Side-chain substitutions in an antibody Fv against a DUF5666 domain-containing protein

The target is a DUF5666 domain-containing protein: MASAPKAFYRAALPTALTAVYTVPAAGQAVITNIVATNSATTSASVTVRLGGVPLLANVGIAPHGVLTLDVRQVLNAGDKIEVQGNAAQALTHISGVEVS

The starting antibody Fv is: VH: QVQLVESGGGVVRPGRSLRLSCAASGFTFSDYNMNWVRQAPGKGLEWVAYIDYYGDLKYYRDSVKGRFTISRDDSKNTLYLQMNSLRTEDTAVYYCARRTFLQVSPPFPAYVMDVWGLGTTVTVSS VL: DIVMTQSPLSLSVTPGEPASISCRSSQSLLYYGGLSLLDWYLQKPGHSPQLLIYLASYRFSGVPDRFSGSGSGTEYTLKISRVEAEDVGVYYCMQGYSDPITFGQGTKLEIK

The two are predicted to dock like this:
Amino acid sequence: MASAPKAFYRAALPTALTAVYTVPAAGQAVITNIVATNSATTSASVTVRLGGVPLLANVGIAPHGVLTLDVRQVLNAGDKIEVQGNAAQALTHISGVEVS
Amino acid sequence: QVQLVESGGGVVRPGRSLRLSCAASGFTFSDYNMNWVRQAPGKGLEWVAYIDYYGDLKYYRDSVKGRFTISRDDSKNTLYLQMNSLRTEDTAVYYCARRTFLQVSPPFPAYVMDVWGLGTTVTVSS
Amino acid sequence: DIVMTQSPLSLSVTPGEPASISCRSSQSLLYYGGLSLLDWYLQKPGHSPQLLIYLASYRFSGVPDRFSGSGSGTEYTLKISRVEAEDVGVYYCMQGYSDPITFGQGTKLEIK
Repeated sequence: MASAPKAFYRAALPTALTAVYTVPAAGQAVITNIVATNSATTSASVTVRLGGVPLLANVGIAPHGVLTLDVRQVLNAGDKIEVQGNAAQALTHISGVEVS
Repeated sequence: QVQLVESGGGVVRPGRSLRLSCAASGFTFSDYNMNWVRQAPGKGLEWVAYIDYYGDLKYYRDSVKGRFTISRDDSKNTLYLQMNSLRTEDTAVYYCARRTFLQVSPPFPAYVMDVWGLGTTVTVSS
Repeated sequence: DIVMTQSPLSLSVTPGEPASISCRSSQSLLYYGGLSLLDWYLQKPGHSPQLLIYLASYRFSGVPDRFSGSGSGTEYTLKISRVEAEDVGVYYCMQGYSDPITFGQGTKLEIK
């Protein structure tokens, strides 16, 4: 069983719900860190769903603010990471380990 | 063959309610986020509401918040807009539109409205 | 809300001649990584809108290459190199940068 560090997502959030990663068949993933930063002068929102269930549900980030989560969320084969924001200025990093 | 068809428009007095429907065909409706967009007579386009493909996250333009409710029934491939407490300024043709993710290189989250319905007319007058 | 301003609001063009439509946003639509979240739509008479251009410069599938988009930041242009009769209608720019999605007021294109 091999494990490797992985950046599952690193970009601005789309303004419609989007699947950005699907765990490969016969694999697993562990999400260890989520950081979202708002570079704008207005508030931003962050939604992150893991395996179809919200982990962050329309969470607000203040202007120039940051949201940081340290977690250990397991994803099984076929599970997805789905993301959305309300504006393109919410830059989001989702990191962890892919296990094959 | 991909098609959206609205229905439920009509003429009503201020303060009344209407429910618009948007029937989807030719694609897997449950995979898509959806919008309602309206166009007042002789005017431009105005976004009204958004719903994600789970039916959970919903956004509304400020002028309709608290009066309009967007919803979906994926078993019927149908999008809805419940419009309560209608005002004369809600008079418009209402379009449903699907939001499609287009990935470009380098990866950018481009969302477009690639398929629009035919529109249904709502007239609010005394 | 991001205000989108189009000019001209009306345009009359001889068939085969070029046309140019401008769109200005009240704030930058530049997405992190260098592309602009600006789309162009055409509404032909009696029809619903149809997508022409996305990300300021990408033609949507099936759109003729006589249509081109350019611009960045707060200023954008749609060009038609040789106008045809089927190009008649109202052209809208739209920002997808921030909710609420907002449209320009439209530019009506007519054949002279």

All structures and effects on binding described here come from computation, not from experiment.

The first candidate carries H:Tyr54→Asn (H: and L: mark the antibody's heavy and light chains, target residues have no prefix, and each chain is numbered sequentially). This CDR-H2 tyrosine lies against Leu17, Arg49 and Glu82 and hydrogen-bonds to Glu82. Introducing asparagine is predicted to lower binding sharply from that of the starting design. The model finds no reliable placement for the antibody, so new contacts cannot be read. Asparagine is probably too short to span the same surface.

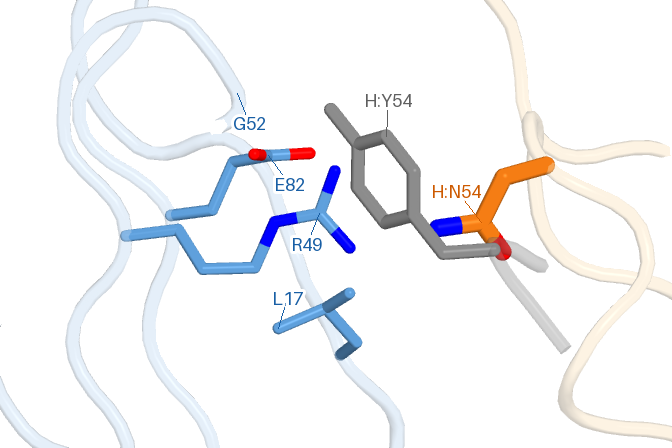
H:Tyr54→Asn, with the old side chain in gray, the new one in orange, and target residues Leu17, Arg49, Gly52 and Glu82 in blue. Dashes in these pictures mark polar contacts in a single prediction; some don't hold up in repeat predictions, and the text doesn't count them.

Next door, H:Tyr53 touches Leu17 and Glu82 and also hydrogen-bonds to Glu82. It is H:Tyr53→Arg whose consequences are computed here: binding worsens against the starting design. Arginine forms a salt bridge with Glu82 but gives up Leu17, while H:Asn33 loses contact with Ala16 and H:Arg99 loses its hydrogen bond to Thr15. A matching charge apparently does not repay these losses.

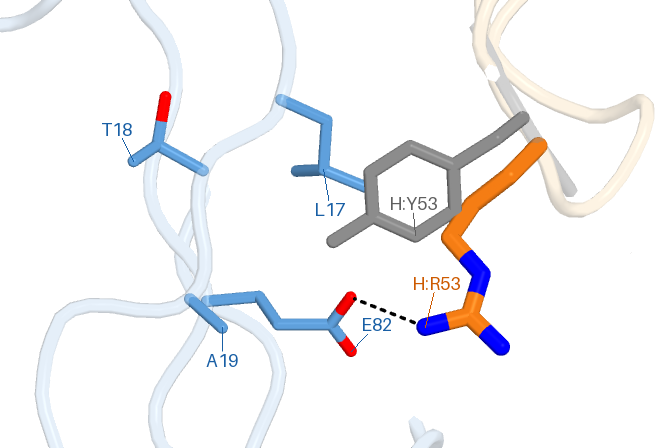
H:Tyr53→Arg beside target residues Leu17, Thr18, Ala19 and Glu82.

H:Tyr54→Gly removes the side chain that meets Leu17, Arg49 and Glu82. The prediction classes this mutant as strongly affinity-reducing, so the starting design remains the best so far. No dependable bound structure emerges. Glycine supplies neither ring nor hydroxyl, and it may also loosen the loop.

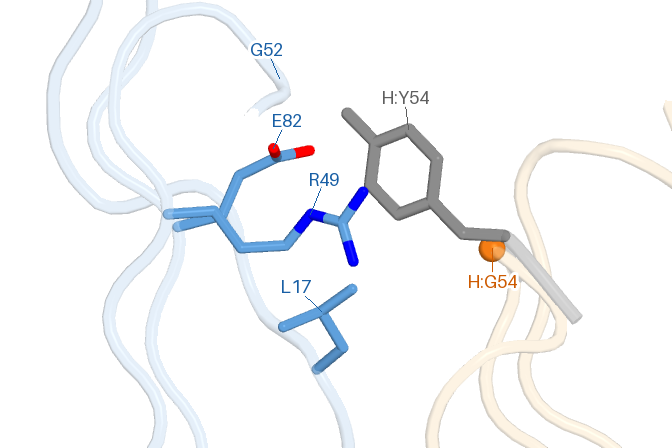
H:Tyr54→Gly laid onto the earlier design's pose, with target residues Leu17, Arg49, Gly52 and Glu82.

H:Tyr50→His alters a CDR-H2 residue that rests against Ala16 and Gln84 and hydrogen-bonds to Gln84 and the Leu17 backbone. Relative to the best design so far, it makes the predicted interaction much weaker. The modelled complex is too uncertain to inspect, but the smaller histidine plausibly cannot reach both hydrogen-bond partners.

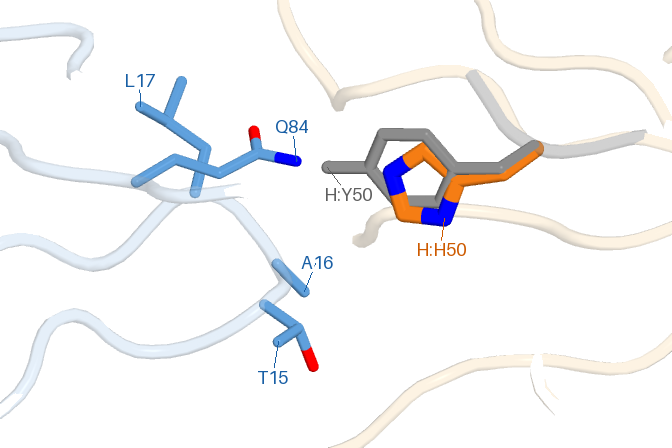
H:Tyr50→His laid onto the earlier design's pose, with target residues Thr15, Ala16, Leu17 and Gln84.

In CDR-H3, H:Arg99 makes a hydrogen bond to Thr15. Introducing H:Arg99→Asn is expected to lower binding greatly, and the starting design stays in place. The model cannot settle on a binding arrangement. Asparagine may fall short of Thr15, although that bond alone hardly explains so large an effect.

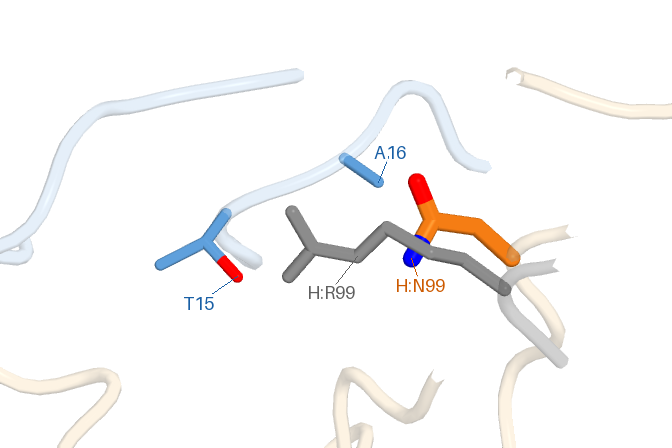
H:Arg99→Asn near target residues Thr15 and Ala16.

In CDR-L3, L:Asp99 touches Asn86, and their backbones share a hydrogen bond. The substitution examined here is L:Asp99→Ile: predicted binding improves, and this candidate becomes the best design so far. Isoleucine keeps both interactions with Asn86 and also reaches Thr15. Elsewhere, the L:Gly96 backbone gains a hydrogen bond to Thr15 and H:Tyr59 meets Asn86, while H:Asn33 parts from Ala16. A backbone bond leaves the side chain free to vary, and a branched nonpolar group probably fits here better than a carboxylate, which is costly to bury.

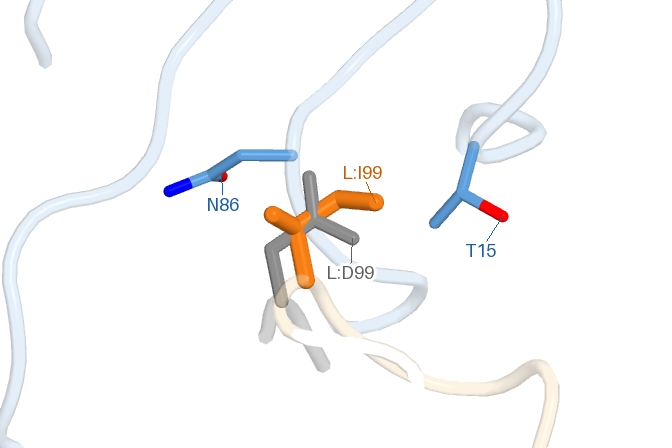
L:Asp99→Ile with target residues Thr15 and Asn86.

With L:Ile99 carried forward, H:Tyr50→His again replaces the tyrosine that engages Ala16, Gln84 and the Leu17 backbone. The mutant's computed class is affinity-reducing, and it is set aside. Histidine retains the Ala16 contact and the hydrogen bond to Gln84, and H:Asn33 regains Ala16. However, the bond to Leu17 and the close fit against Gln84 disappear, which supports the idea that this position needs tyrosine's reach.

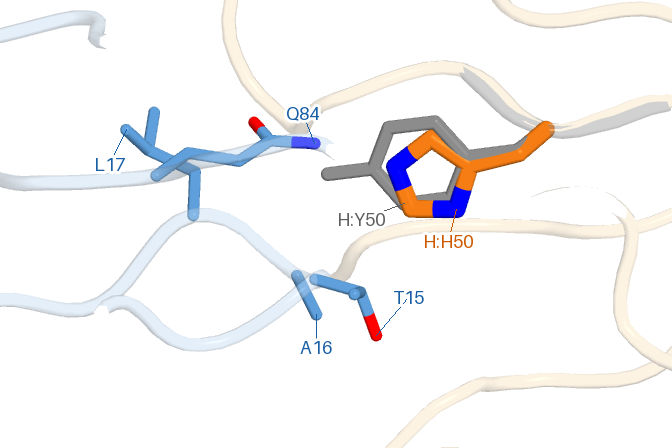
H:Tyr50→His among target residues Thr15, Ala16, Leu17 and Gln84.

In the same background, H:Tyr54 covers Leu17, Arg49, Gly52 and Glu82, still hydrogen-bonding to Glu82. Relative to the best design so far, H:Tyr54→Gly makes the modelled interaction far weaker. Glycine only grazes Leu17 and Arg49. The improved light chain seems unable to compensate for the missing ring and hydroxyl.

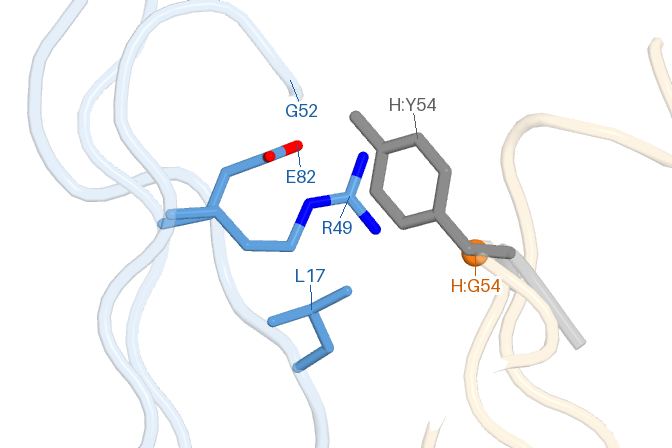
H:Tyr54→Gly with target residues Leu17, Arg49, Gly52 and Glu82.

In CDR-L1, L:Tyr31 sits against Ala12 and Ala88 and hydrogen-bonds to the Ala12 backbone. Introducing L:Tyr31→Pro is predicted to raise binding, and it joins L:Ile99 in the best design so far. Proline touches both alanines but loses the hydrogen bond, so the contacts alone do not explain the gain. Its compact ring may suit these small nonpolar residues, or it may stiffen the loop in a useful shape.

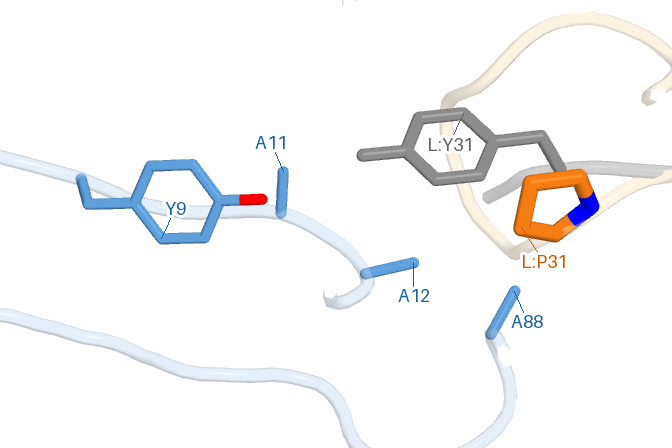
L:Tyr31→Pro beside target residues Tyr9, Ala11, Ala12 and Ala88.

The next candidate, H:Tyr54→Asp, replaces the ring lying across Leu17, Arg49, Gly52 and Glu82. Computed binding worsens greatly, and the substitution is dropped. No trustworthy complex is obtained. Aspartate could in principle pair with Arg49, but it would also bring negative charge near Glu82. Since asparagine and glycine fare badly too, loss of the large aromatic side chain is the likeliest common cause.

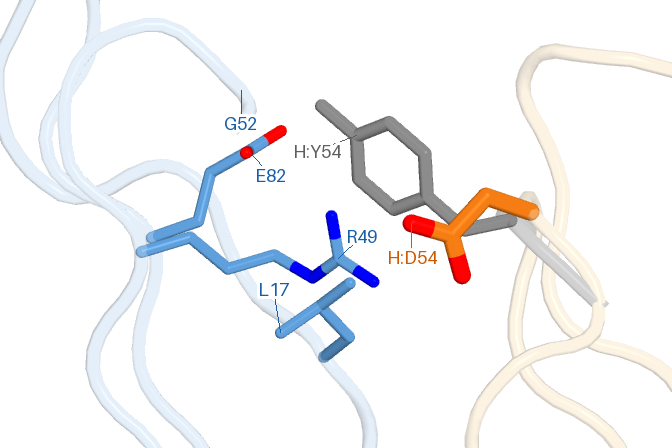
H:Tyr54→Asp laid onto the earlier design's pose, with target residues Leu17, Arg49, Gly52 and Glu82.

H:Phe101→His changes a CDR-H3 residue that leans on Thr18. The prediction classes this mutant as roughly affinity-neutral, and the best design so far keeps phenylalanine. Histidine makes the same contact, suggesting that Thr18 accepts a more polar ring about as readily.

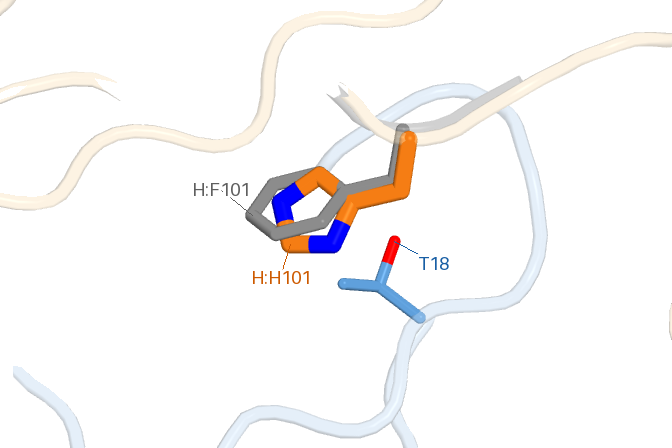
H:Phe101→His next to target residue Thr18.

In CDR-H1, H:Asn33 touches Leu17 and hydrogen-bonds to its backbone. Relative to the best design so far, H:Asn33→Glu makes the predicted interaction much weaker. Glutamate keeps both interactions and adds Ala16, and L:Tyr97 gains a hydrogen bond to the Ala88 backbone. Yet H:Tyr50 loses its packing against Ala16 and Gln84 and its bond to Leu17. The longer, charged side chain probably disturbs this tyrosine, which shows why a residue's neighbours deserve as much attention as its own contacts.

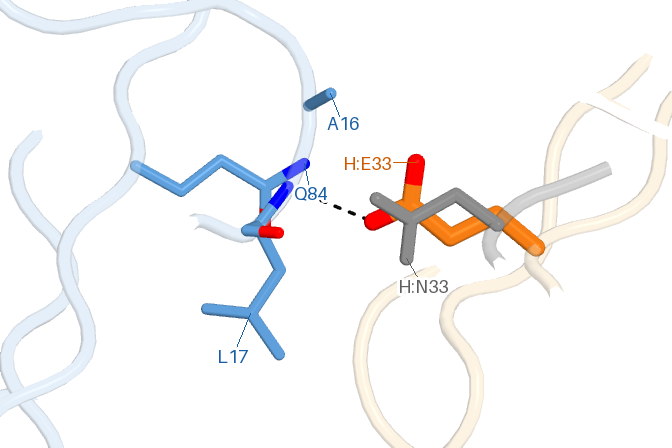
H:Asn33→Glu with target residues Ala16, Leu17 and Gln84.

H:Arg99→Ser shortens the residue that hydrogen-bonds to Thr15. Introducing it is expected to lower binding steeply, so arginine stays. The antibody cannot be positioned with confidence. As with asparagine, the loss of length or positive charge may matter, perhaps for the shape of CDR-H3 as well as for reaching the target.

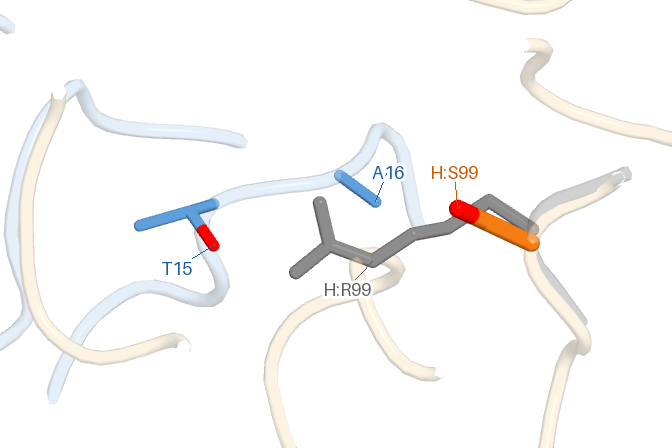
H:Arg99→Ser laid onto the earlier design's pose, with target residues Thr15 and Ala16.

In CDR-H2, H:Asp56 forms a salt bridge with Arg49. It is H:Asp56→His whose consequences are modelled here: binding worsens greatly, and aspartate is retained. The bound geometry is uncertain, but a mostly uncharged histidine would presumably forfeit the charge pairing.

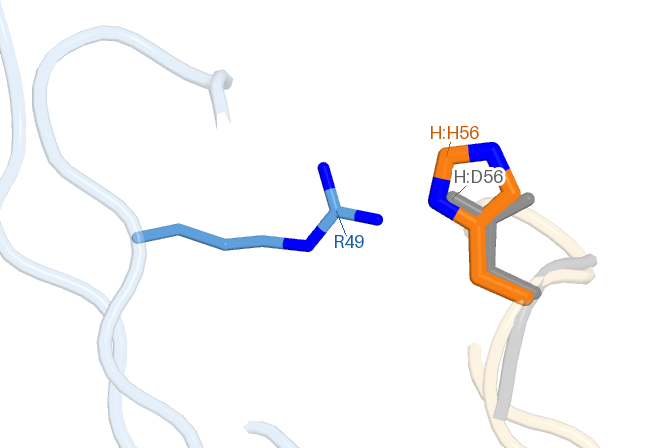
H:Asp56→His laid onto the earlier design's pose, with target residue Arg49.

H:Tyr111→Asn replaces a CDR-H3 ring that, in the best design so far, rests on Ala16 and Thr18. The mutant is predicted to be affinity-enhancing and is carried forward. Asparagine still touches Ala16 and hydrogen-bonds to Thr18, although H:Asn33 loses its packing against Leu17 and H:Tyr59 its bond to Asn58. A small amide may be better placed than the bulky ring to partner the threonine hydroxyl.

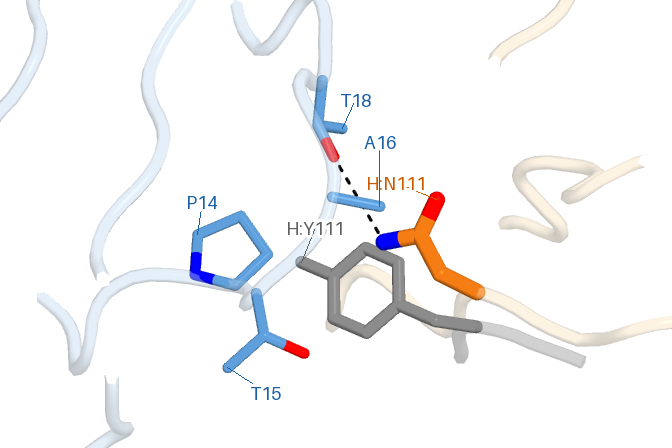
H:Tyr111→Asn among target residues Pro14, Thr15, Ala16 and Thr18.

H:Phe101→Gln exchanges the ring beside Thr18 for a flexible amide. Relative to the best design so far, it makes the computed interaction neither clearly stronger nor weaker, and it is not adopted. Glutamine also touches Thr18, so this contact does not appear to require an aromatic residue.

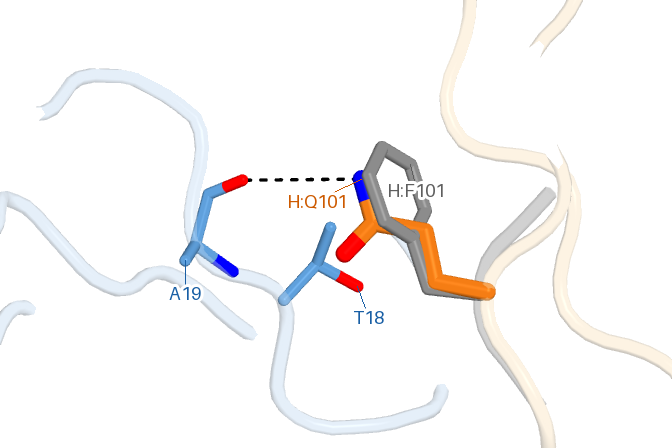
H:Phe101→Gln near target residues Thr18 and Ala19.

The best design overall combines L:Asp99→Ile, L:Tyr31→Pro and H:Tyr111→Asn. It is predicted to bind far better than the starting design, with a confidently modelled interface.

Its sequence is: VH: QVQLVESGGGVVRPGRSLRLSCAASGFTFSDYNMNWVRQAPGKGLEWVAYIDYYGDLKYYRDSVKGRFTISRDDSKNTLYLQMNSLRTEDTAVYYCARRTFLQVSPPFPANVMDVWGLGTTVTVSS VL: DIVMTQSPLSLSVTPGEPASISCRSSQSLLPYGGLSLLDWYLQKPGHSPQLLIYLASYRFSGVPDRFSGSGSGTEYTLKISRVEAEDVGVYYCMQGYSIPITFGQGTKLEIK

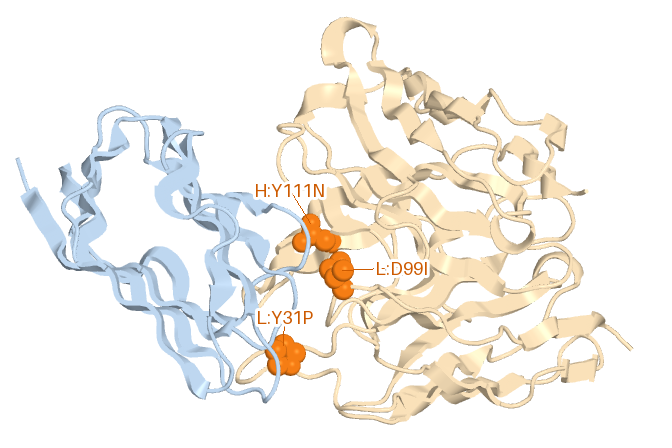
The whole final complex, with the target in pale blue, the antibody in pale orange, and side chains that differ from the start as orange spheres.

Against this target, the predictions favor an aromatic CDR-H2 over the surface formed by Leu17, Arg49, Glu82 and Gln84. Tyrosines at H:50, H:53 and H:54 each combine packing with hydrogen bonding, and H:Asp56 supplies a negative partner for Arg49. They also favor a short neutral amide at H:33, beside the Leu17 backbone, and arginine at H:99. That arginine shows no target contact in the final model, so its role may be indirect.

Elsewhere, the predictions favor compact side chains: nonpolar isoleucine at L:99 against Thr15 and Asn86, proline at L:31 against Ala12 and Ala88, and asparagine at H:111 as a hydrogen-bond partner for Thr18. The CDR-L3 backbone bonds to Asn86 and Ala88 appear in both the starting and final models. Position H:101 is tolerant, with phenylalanine, histidine and glutamine faring about equally.

The changes to avoid, according to the predictions, are shrinking H:Tyr50, H:Tyr54 or H:Arg99, trading the H:Tyr53 ring for a salt bridge, removing the charge at H:56, and placing a longer acidic side chain at H:33.